Engineer: The target is a carrier domain-containing protein, or one domain of it: MSLSKDKMRADIAEALEIAPEEITDEANLFDLGLDSMRLMSLVMTWQDEGEEGDLSEIWEHQTFGAWWGVVAAQRAGA

The starting antibody Fv, numbered sequentially along each chain, is: VH: QITLKESGPTLVKPTQTLTLTCTFSGFSLSTSSLGISWIRQPPGKALEWLALIWYKGAQGNNPSLKSRLTVTKDTSKNQVVLTMTNMDPVDTATYYCARLGPNLEFDYWGQGTLVTVSS VL: DIQMTQSPSSLSTSVGDRVTITCRASQGISNFLAWYQQKPGKAPKLLIYEASTLQSGVASRFSGSGSGTDFTFTISSLQPEDVATYFCQQSFSFPFTFGQGTKLEIK

The two are predicted to dock like this:
Amino acid sequence: MSLSKDKMRADIAEALEIAPEEITDEANLFDLGLDSMRLMSLVMTWQDEGEEGDLSEIWEHQTFGAWWGVVAAQRAGA
Amino acid sequence: QITLKESGPTLVKPTQTLTLTCTFSGFSLSTSSLGISWIRQPPGKALEWLALIWYKGAQGNNPSLKSRLTVTKDTSKNQVVLTMTNMDPVDTATYYCARLGPNLEFDYWGQGTLVTVSS
Amino acid sequence: DIQMTQSPSSLSTSVGDRVTITCRASQGISNFLAWYQQKPGKAPKLLIYEASTLQSGVASRFSGSGSGTDFTFTISSLQPEDVATYFCQQSFSFPFTFGQGTKLEIK
Repeated sequence: MSLSKDKMRADIAEALEIAPEEITDEANLFDLGLDSMRLMSLVMTWQDEGEEGDLSEIWEHQTFGAWWGVVAAQRAGA
Repeated sequence: QITLKESGPTLVKPTQTLTLTCTFSGFSLSTSSLGISWIRQPPGKALEWLALIWYKGAQGNNPSLKSRLTVTKDTSKNQVVLTMTNMDPVDTATYYCARLGPNLEFDYWGQGTLVTVSS
Repeated sequence: DIQMTQSPSSLSTSVGDRVTITCRASQGISNFLAWYQQKPGKAPKLLIYEASTLQSGVASRFSGSGSGTDFTFTISSLQPEDVATYFCQQSFSFPFTFGQGTKLEIK
């Protein structure tokens, strides 16, 4: 199963216990309460659901839009 | 009994590639959120986190060294391998492998191996 | 990267004294902080995780406190075997980073 942008938003919202509507492309996920434990759990969940590729770069970014950008770039054959 | 042990060369020349193997026992990477990290300590200096490999295969590398590092695992052999390219004298350090526990603490460490980079 | 700054850099005190070491993070790290002890030529040993939780098998004279950016490590009554360097480490965000260490000696 490929991870969609809407799925990513929903999973992050569930992990942070906030409404998905609070997660705009410009939202700073760490300001919303993200930490490395939740980040690792999300990455492992997405990998268990079939997402391939090295997501290590994701933690260098703070916004949801940038996080999606990492996933999208991995699919472009990066 | 949980153990980790680093093995590999103790002397490398500048520009050479370093390959270190961490062999661990007493736990499995397949049963939890546990991971293995490589961490180094130059003589007399602070510890520097190099890389982490999670039990489900997710990886993180220190961005300052990202282009030089490769971490692989062989769960059938209970081994994690660090490869670091283009070694330089500033990379002289004791290299440790350590287990990452469920609270993101490094609860078990290997004894470490000193790697000297010199011509 | 989150910088971890320890104070003091070194400390010399007497057996039985209370020892206090502080660690300051360059940004909030909640309780994602661990304390390690390292003796010369040896690997670090975990003492405390989650800022205040004592690792199994570690003596009760060691304790930790703090949240956010300011953390304190305490040895309630210094023993001769406690001579070592002590490090804090944050695990709030990647890359994980360590303090520069506090060298503890007995005068």

What is the site like?

Analyst: It is mostly helical, with hydrophobic target residues Met37, Met40, Met44 and Trp59 alongside polar Asp35, Ser36 and Asp48. Heavy-chain CDR-H2 and CDR-H3 and light-chain CDR-L1 and CDR-L3 cover it. All structures and binding effects here are computed, not measured.

Engineer: What happens with light-chain S91N and F96S?

Analyst: In CDR-L3, Ser91 makes a backbone hydrogen bond to target Ser36, which Phe96 grazes. Computed binding goes down sharply. No reliable pose emerges, so neither mutation can be singled out.

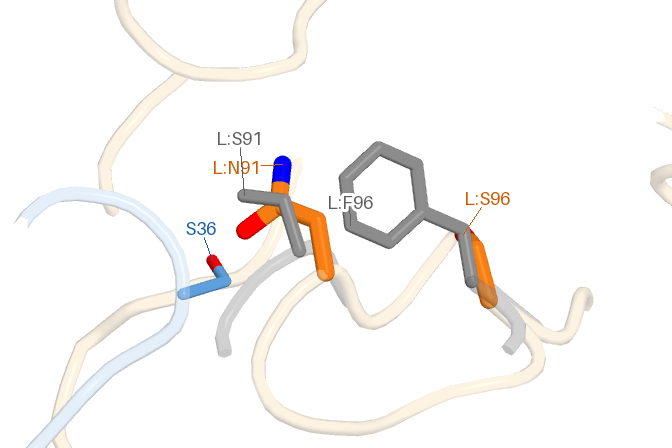
Light-chain S91N and F96S overlaid on the earlier pose near target Ser36, with old side chains gray, new ones orange and target residues blue. Each close-up shows one of several predicted models, with close polar atoms joined by dashes; the discussion ignores those that don't recur across predictions.

Engineer: And heavy-chain L52I with Q59L?

Analyst: In CDR-H2, Leu52 brushes target Met40, and Gln59 target Ser56. The variant is inferior by the score. Leu59 rests against Ser56, while Ile52 has no steady contact. A greasy side chain may suit that polar spot poorly, but either mutation could be responsible.

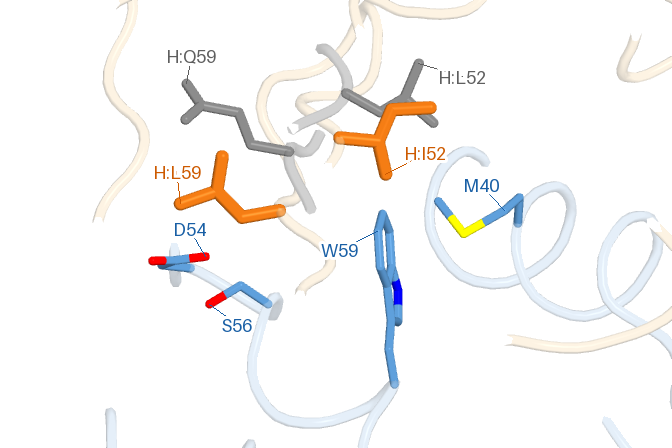
Heavy-chain Q59L and L52I with target Met40, Ser56 and Trp59.

Engineer: What about heavy-chain N103M with light-chain F94I?

Analyst: Asn103 in CDR-H3 just reaches target Met37, and Phe94 in CDR-L3 lies against target Met40 and Trp59. The pair is predicted to be very harmful, leaving no dependable pose. Losing the aromatic ring is a plausible cause, though it is not isolated.

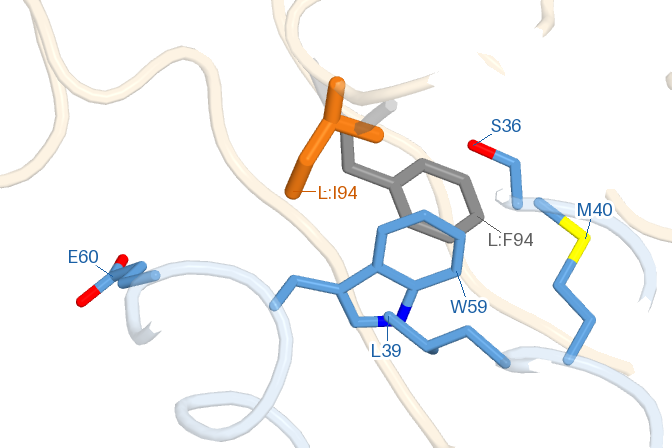
Light-chain F94I with target Leu39, Met40 and Trp59.

Engineer: How do heavy-chain W54L and A58V fare?

Analyst: In CDR-H2, Trp54 covers target Met40 and Met44, while Ala58 skims target Val43 and Gln47. Computed binding goes up, and this becomes the working design. Leu54 keeps both methionines, Val58 settles against Val43 and Gln47, and both reach target Trp59. Light-chain Phe94 gains target Leu39, while light-chain Phe32 loses target Met37. Shrinking one side chain and enlarging the other probably fits this hydrophobic patch better.

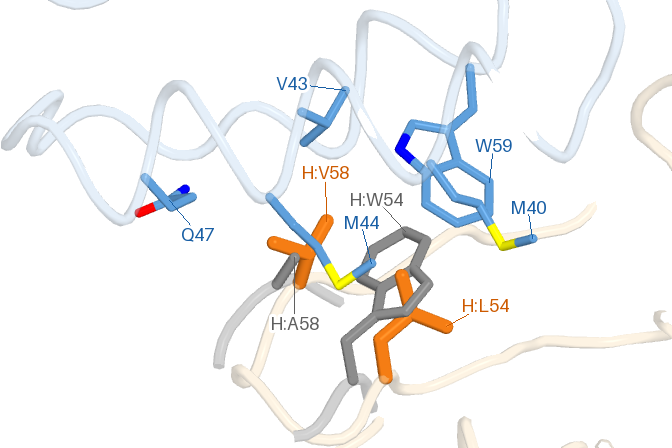
Heavy-chain W54L and A58V with target Met40, Val43, Met44, Gln47 and Trp59.

Engineer: What does light-chain S91L do?

Analyst: It replaces the serine with the backbone bond to target Ser36, and is predicted to be harmful. That bond survives, but contacts shift elsewhere: heavy-chain Lys56 loses packing against target Met44 and Asp48, and light-chain Phe94 loses target Leu39. The added bulk may nudge the whole interface.

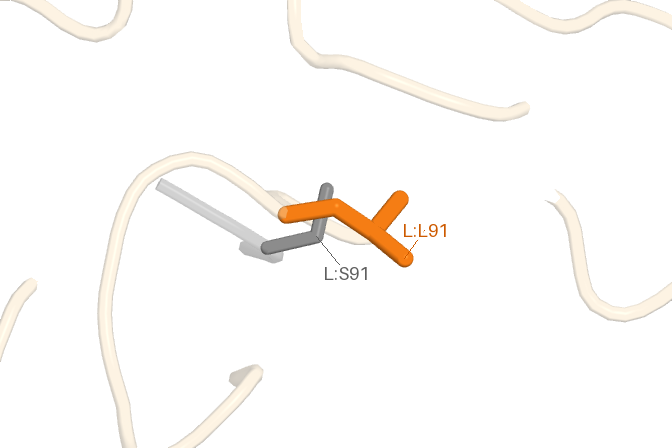
Light-chain S91L, with no target residue near enough to draw.

Engineer: And heavy-chain L104S?

Analyst: Leu104 in CDR-H3 touches target Ser36, Met37 and Met40. The mutation is predicted to be harmless but no better, so leucine stays. Serine keeps only Met37, and heavy-chain Lys66 loses a salt bridge to target Glu57. Light-chain Phe32 and Phe96 pick up Met37 and Ser36, which may compensate.

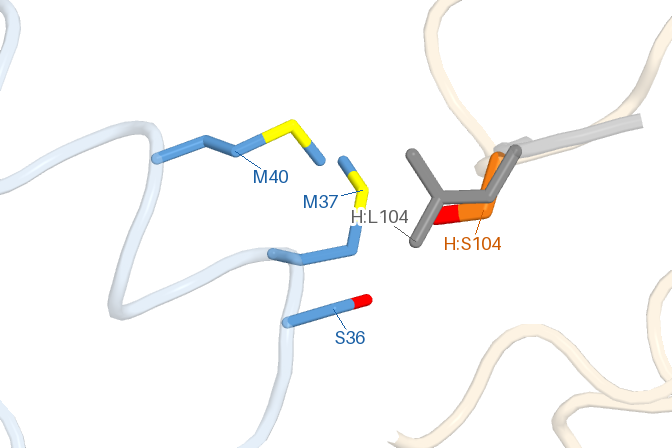
Heavy-chain L104S with target Ser36, Met37 and Met40.

Engineer: What about light-chain F94R?

Analyst: Phe94 now sits among target Ser36, Leu39, Met40 and Trp59. Computed binding goes down steeply, with no trustworthy pose. This largely nonpolar surface probably accommodates a charge badly.

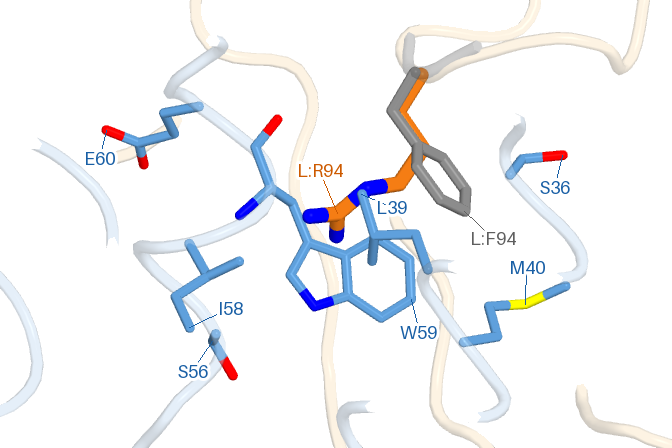
Light-chain F94R overlaid on the earlier pose near target Leu39, Met40 and Trp59.

Engineer: And the opposite charge, light-chain F94D?

Analyst: It removes the same ring from the same patch, and is far inferior by the score. Again the pose is unresolved. Since both charges do badly, the position likely needs hydrophobic bulk.

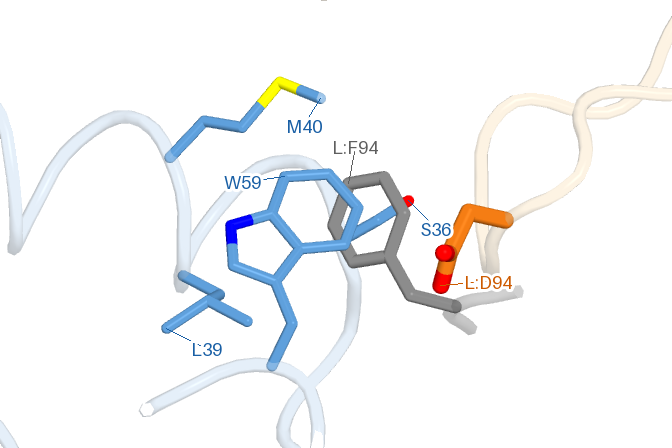
Light-chain F94D with target Ser36, Leu39, Met40 and Trp59.

Engineer: How does light-chain F92S do?

Analyst: Phe92 in CDR-L3 leans on target Phe30 and Asp35 and makes backbone hydrogen bonds to target Ser36. Computed binding goes down. Serine keeps the bonds but loses the packing, suggesting that the ring contributes in its own right.

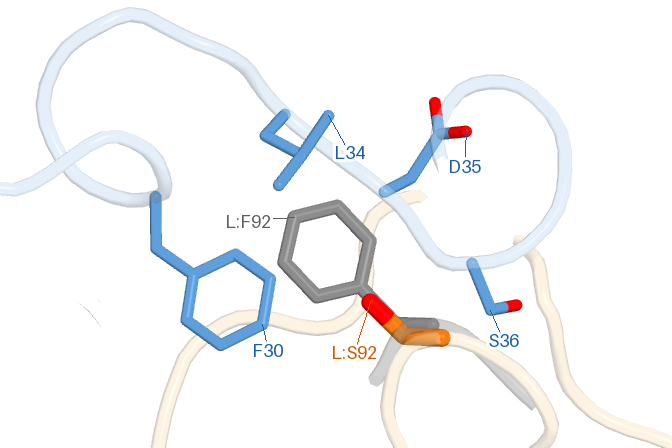
Light-chain F92S with target Phe30, Asp35 and Ser36.

Engineer: What about heavy-chain L54Y?

Analyst: Leu54 contacts target Met40, Met44 and Trp59. The mutation is predicted to be harmful. Tyrosine holds the methionines but misses Trp59, as the original tryptophan does, so a compact aliphatic side chain seems to fit better.

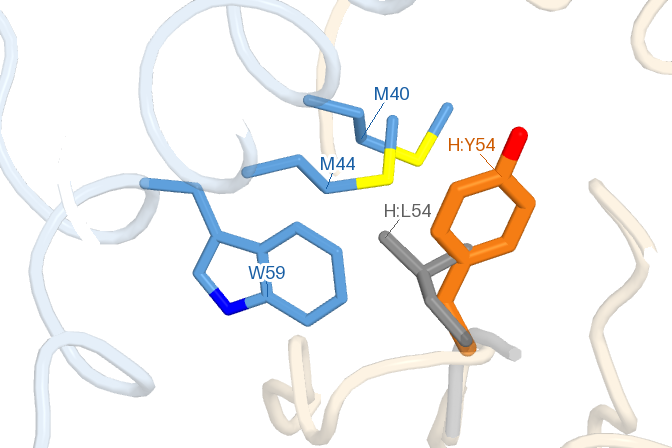
Heavy-chain L54Y with target Met40, Met44 and Trp59.

Engineer: And heavy-chain L54Y together with light-chain S91E?

Analyst: This replaces both the leucine on that hydrophobic patch and the serine bonded to target Ser36. The variant is far inferior by the score and has no reliable pose. The drop exceeds that of L54Y alone, so glutamate probably adds harm, perhaps by bringing negative charge toward target Asp35.

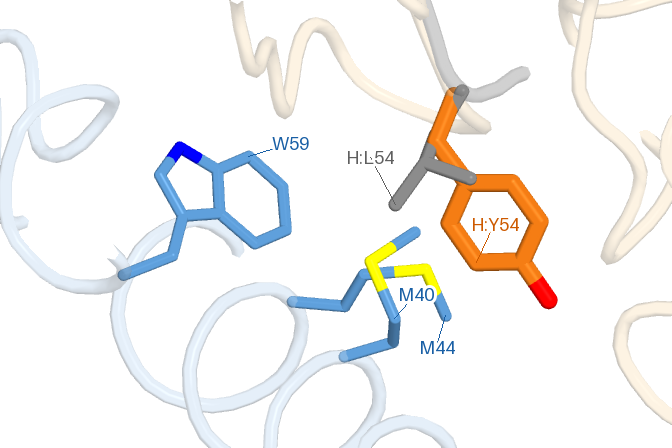
Heavy-chain L54Y in the paired variant, with target Met40, Met44 and Trp59.

Engineer: What comes of heavy-chain V58I with light-chain F32K?

Analyst: Val58 meets target Val43, Gln47 and Trp59, and Phe32 in CDR-L1 lies against target Asp35. Computed binding goes down. Ile58 keeps valine's partners, but Lys32 makes no steady contact despite its complementary charge, and heavy-chain Lys66 loses its bridge to target Glu57. The missing ring may matter, though the mutations are not separated.

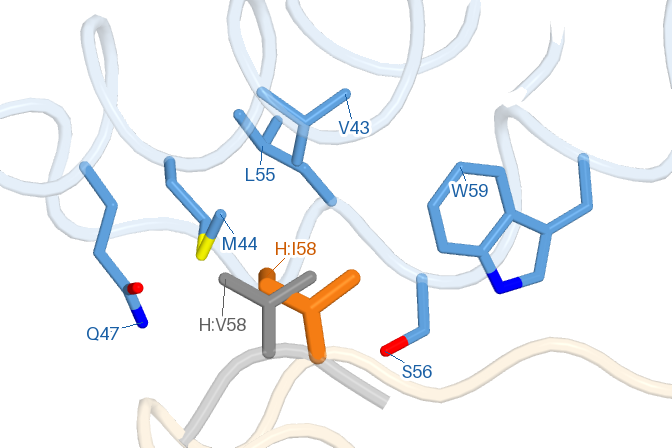
Heavy-chain V58I with target Val43, Gln47 and Trp59.

Engineer: And heavy-chain L104W with light-chain F32Y?

Analyst: Leu104 touches target Ser36, Met37 and Met40, and Phe32 touches target Asp35. The pair is predicted to be harmful. Tyr32 gains a hydrogen bond to Asp35 and contact with Met37, but Trp104 loses Ser36 and light-chain Phe94 loses target Leu39. Tryptophan's bulk may disturb the fit more than the new bond helps.

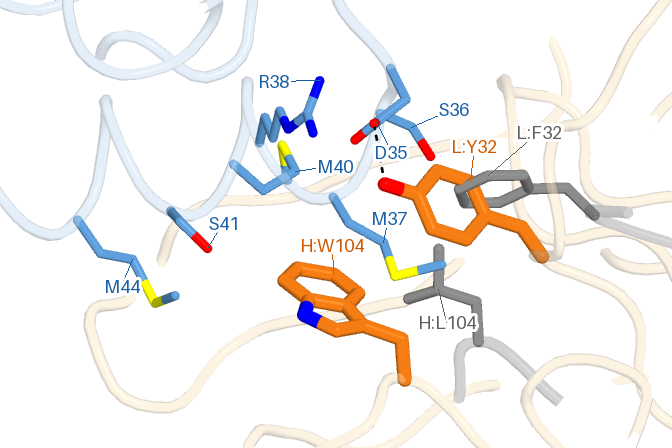
Heavy-chain L104W and light-chain F32Y with target Asp35, Ser36, Met37 and Met40.

Engineer: What does light-chain S93M do?

Analyst: Ser93 in CDR-L3 rests against target Phe30. The mutation is predicted to be helpful and joins the working design. Methionine has the same partner, so the contacts alone do not explain the gain. Its longer, sulfur-bearing side chain may cover the aromatic ring better.

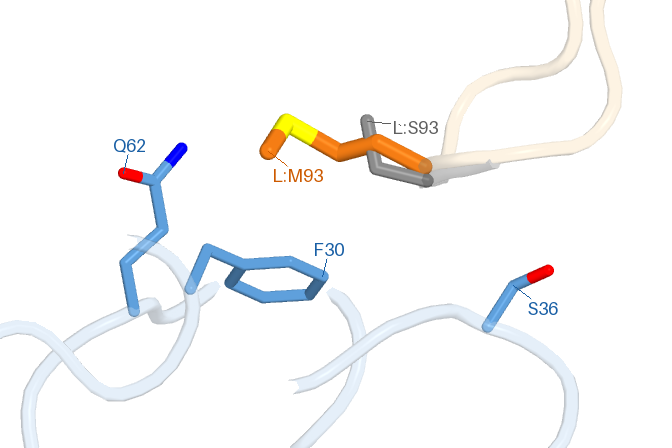
Light-chain S93M with target Phe30, Ser36 and Gln62.

Engineer: How about heavy-chain V58P with light-chain S91N?

Analyst: Val58 meets target Val43, Gln47 and Trp59, and Ser91 bonds to target Ser36. Computed binding is about level, so neither mutation is kept. Pro58 trades Gln47 for target Leu55 and Ser56, and Asn91 retains the backbone bond. Asparagine's apparent tolerance here casts suspicion on light-chain F96S in the first variant, although the backgrounds differ.

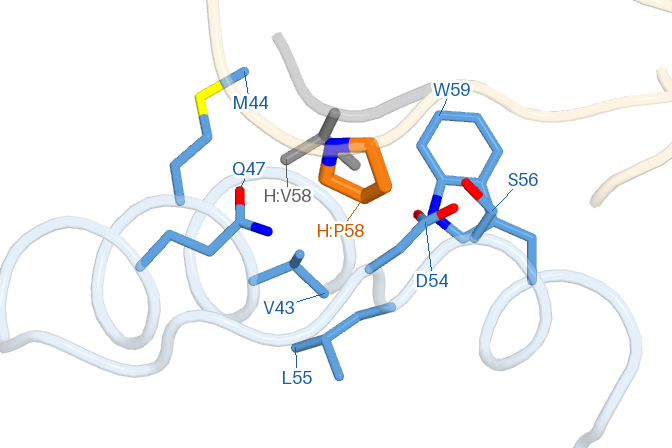
Heavy-chain V58P with target Val43, Gln47, Leu55, Ser56 and Trp59.

Engineer: And heavy-chain K56E?

Analyst: Lys56 in CDR-H2 lies along target Met44 and forms a salt bridge with target Asp48. Computed binding goes down a long way. Glutamate still touches Met44 but puts negative charge beside Asp48, probably turning attraction into repulsion.

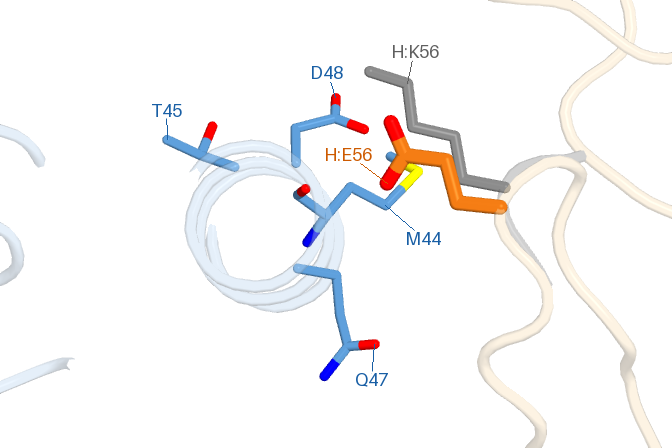
Heavy-chain K56E with target Met44 and Asp48.

Engineer: What about heavy-chain K56H with light-chain F92N?

Analyst: Lys56 pairs with target Asp48, while Phe92 covers target Asp35 and bonds to target Ser36. The variant is far inferior by the score. His56 offers a hydrogen bond in place of the salt bridge, and Asn92 keeps the backbone bonds without the packing. Both losses may contribute.

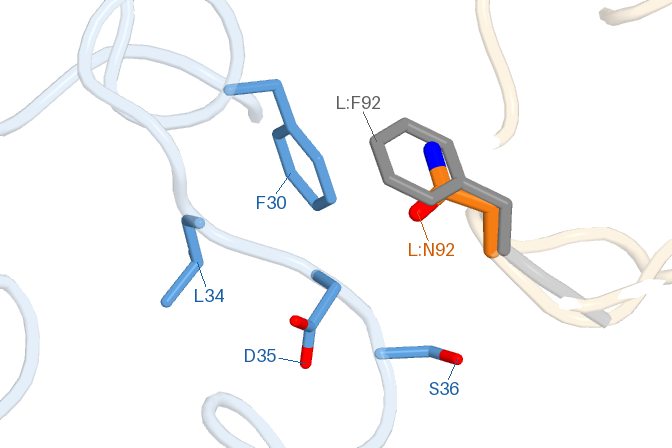
Light-chain F92N with target Phe30, Asp35 and Ser36.

Engineer: And heavy-chain L52G with L104F?

Analyst: Leu52 now touches target Trp59, and Leu104 touches target Met37 and Met40. The pair is predicted to be very harmful. Gly52 hardly reaches Trp59, while Phe104 keeps both methionines and adds target Ser36. Glycine may leave a gap or loosen CDR-H2, though the larger ring could also cost something.

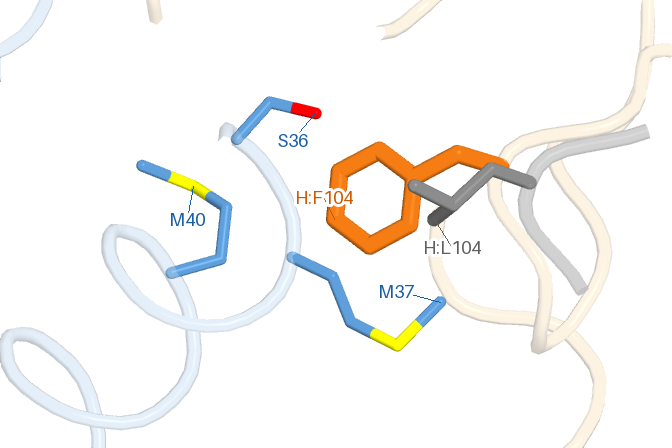
Heavy-chain L104F with target Ser36, Met37 and Met40.

Engineer: Which design is best overall?

Analyst: The working design with heavy-chain W54L and A58V and light-chain S93M: VH: QITLKESGPTLVKPTQTLTLTCTFSGFSLSTSSLGISWIRQPPGKALEWLALILYKGVQGNNPSLKSRLTVTKDTSKNQVVLTMTNMDPVDTATYYCARLGPNLEFDYWGQGTLVTVSS VL: DIQMTQSPSSLSTSVGDRVTITCRASQGISNFLAWYQQKPGKAPKLLIYEASTLQSGVASRFSGSGSGTDFTFTISSLQPEDVATYFCQQSFMFPFTFGQGTKLEIK

It is far superior to the start by the score, and its interface is predicted with moderate confidence.

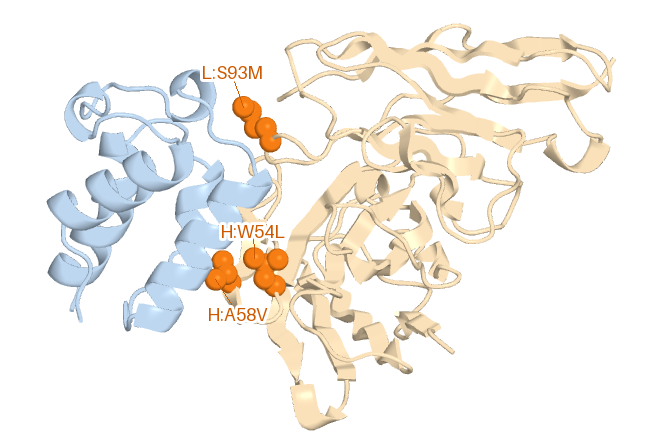
The whole final complex, with the target pale blue, the binder pale orange and the mutated side chains as orange spheres.

Engineer: What does this target want from a binder?

Analyst: The predictions favor hydrophobic cover of target Met40, Val43, Met44 and Trp59, supplied by light-chain Phe94 and aliphatic heavy-chain Leu52, Leu54 and Val58. They favor a positive charge at heavy-chain 56, facing target Asp48, while heavy-chain framework Lys66 pairs with target Glu57 and Glu60. On the light chain, they favor backbone hydrogen bonds from positions 91 and 92 to target Ser36, a ring at 92 against target Asp35, and methionine at 93 against target Phe30.

They disfavor charge at light-chain 94, leucine and probably glutamate at light-chain 91, glutamate at heavy-chain 56 and tyrosine at heavy-chain 54. Heavy-chain 104 tolerates serine. Large rings there, and removal of the light-chain rings at 32 or 96, look risky, although that evidence comes only from paired mutations.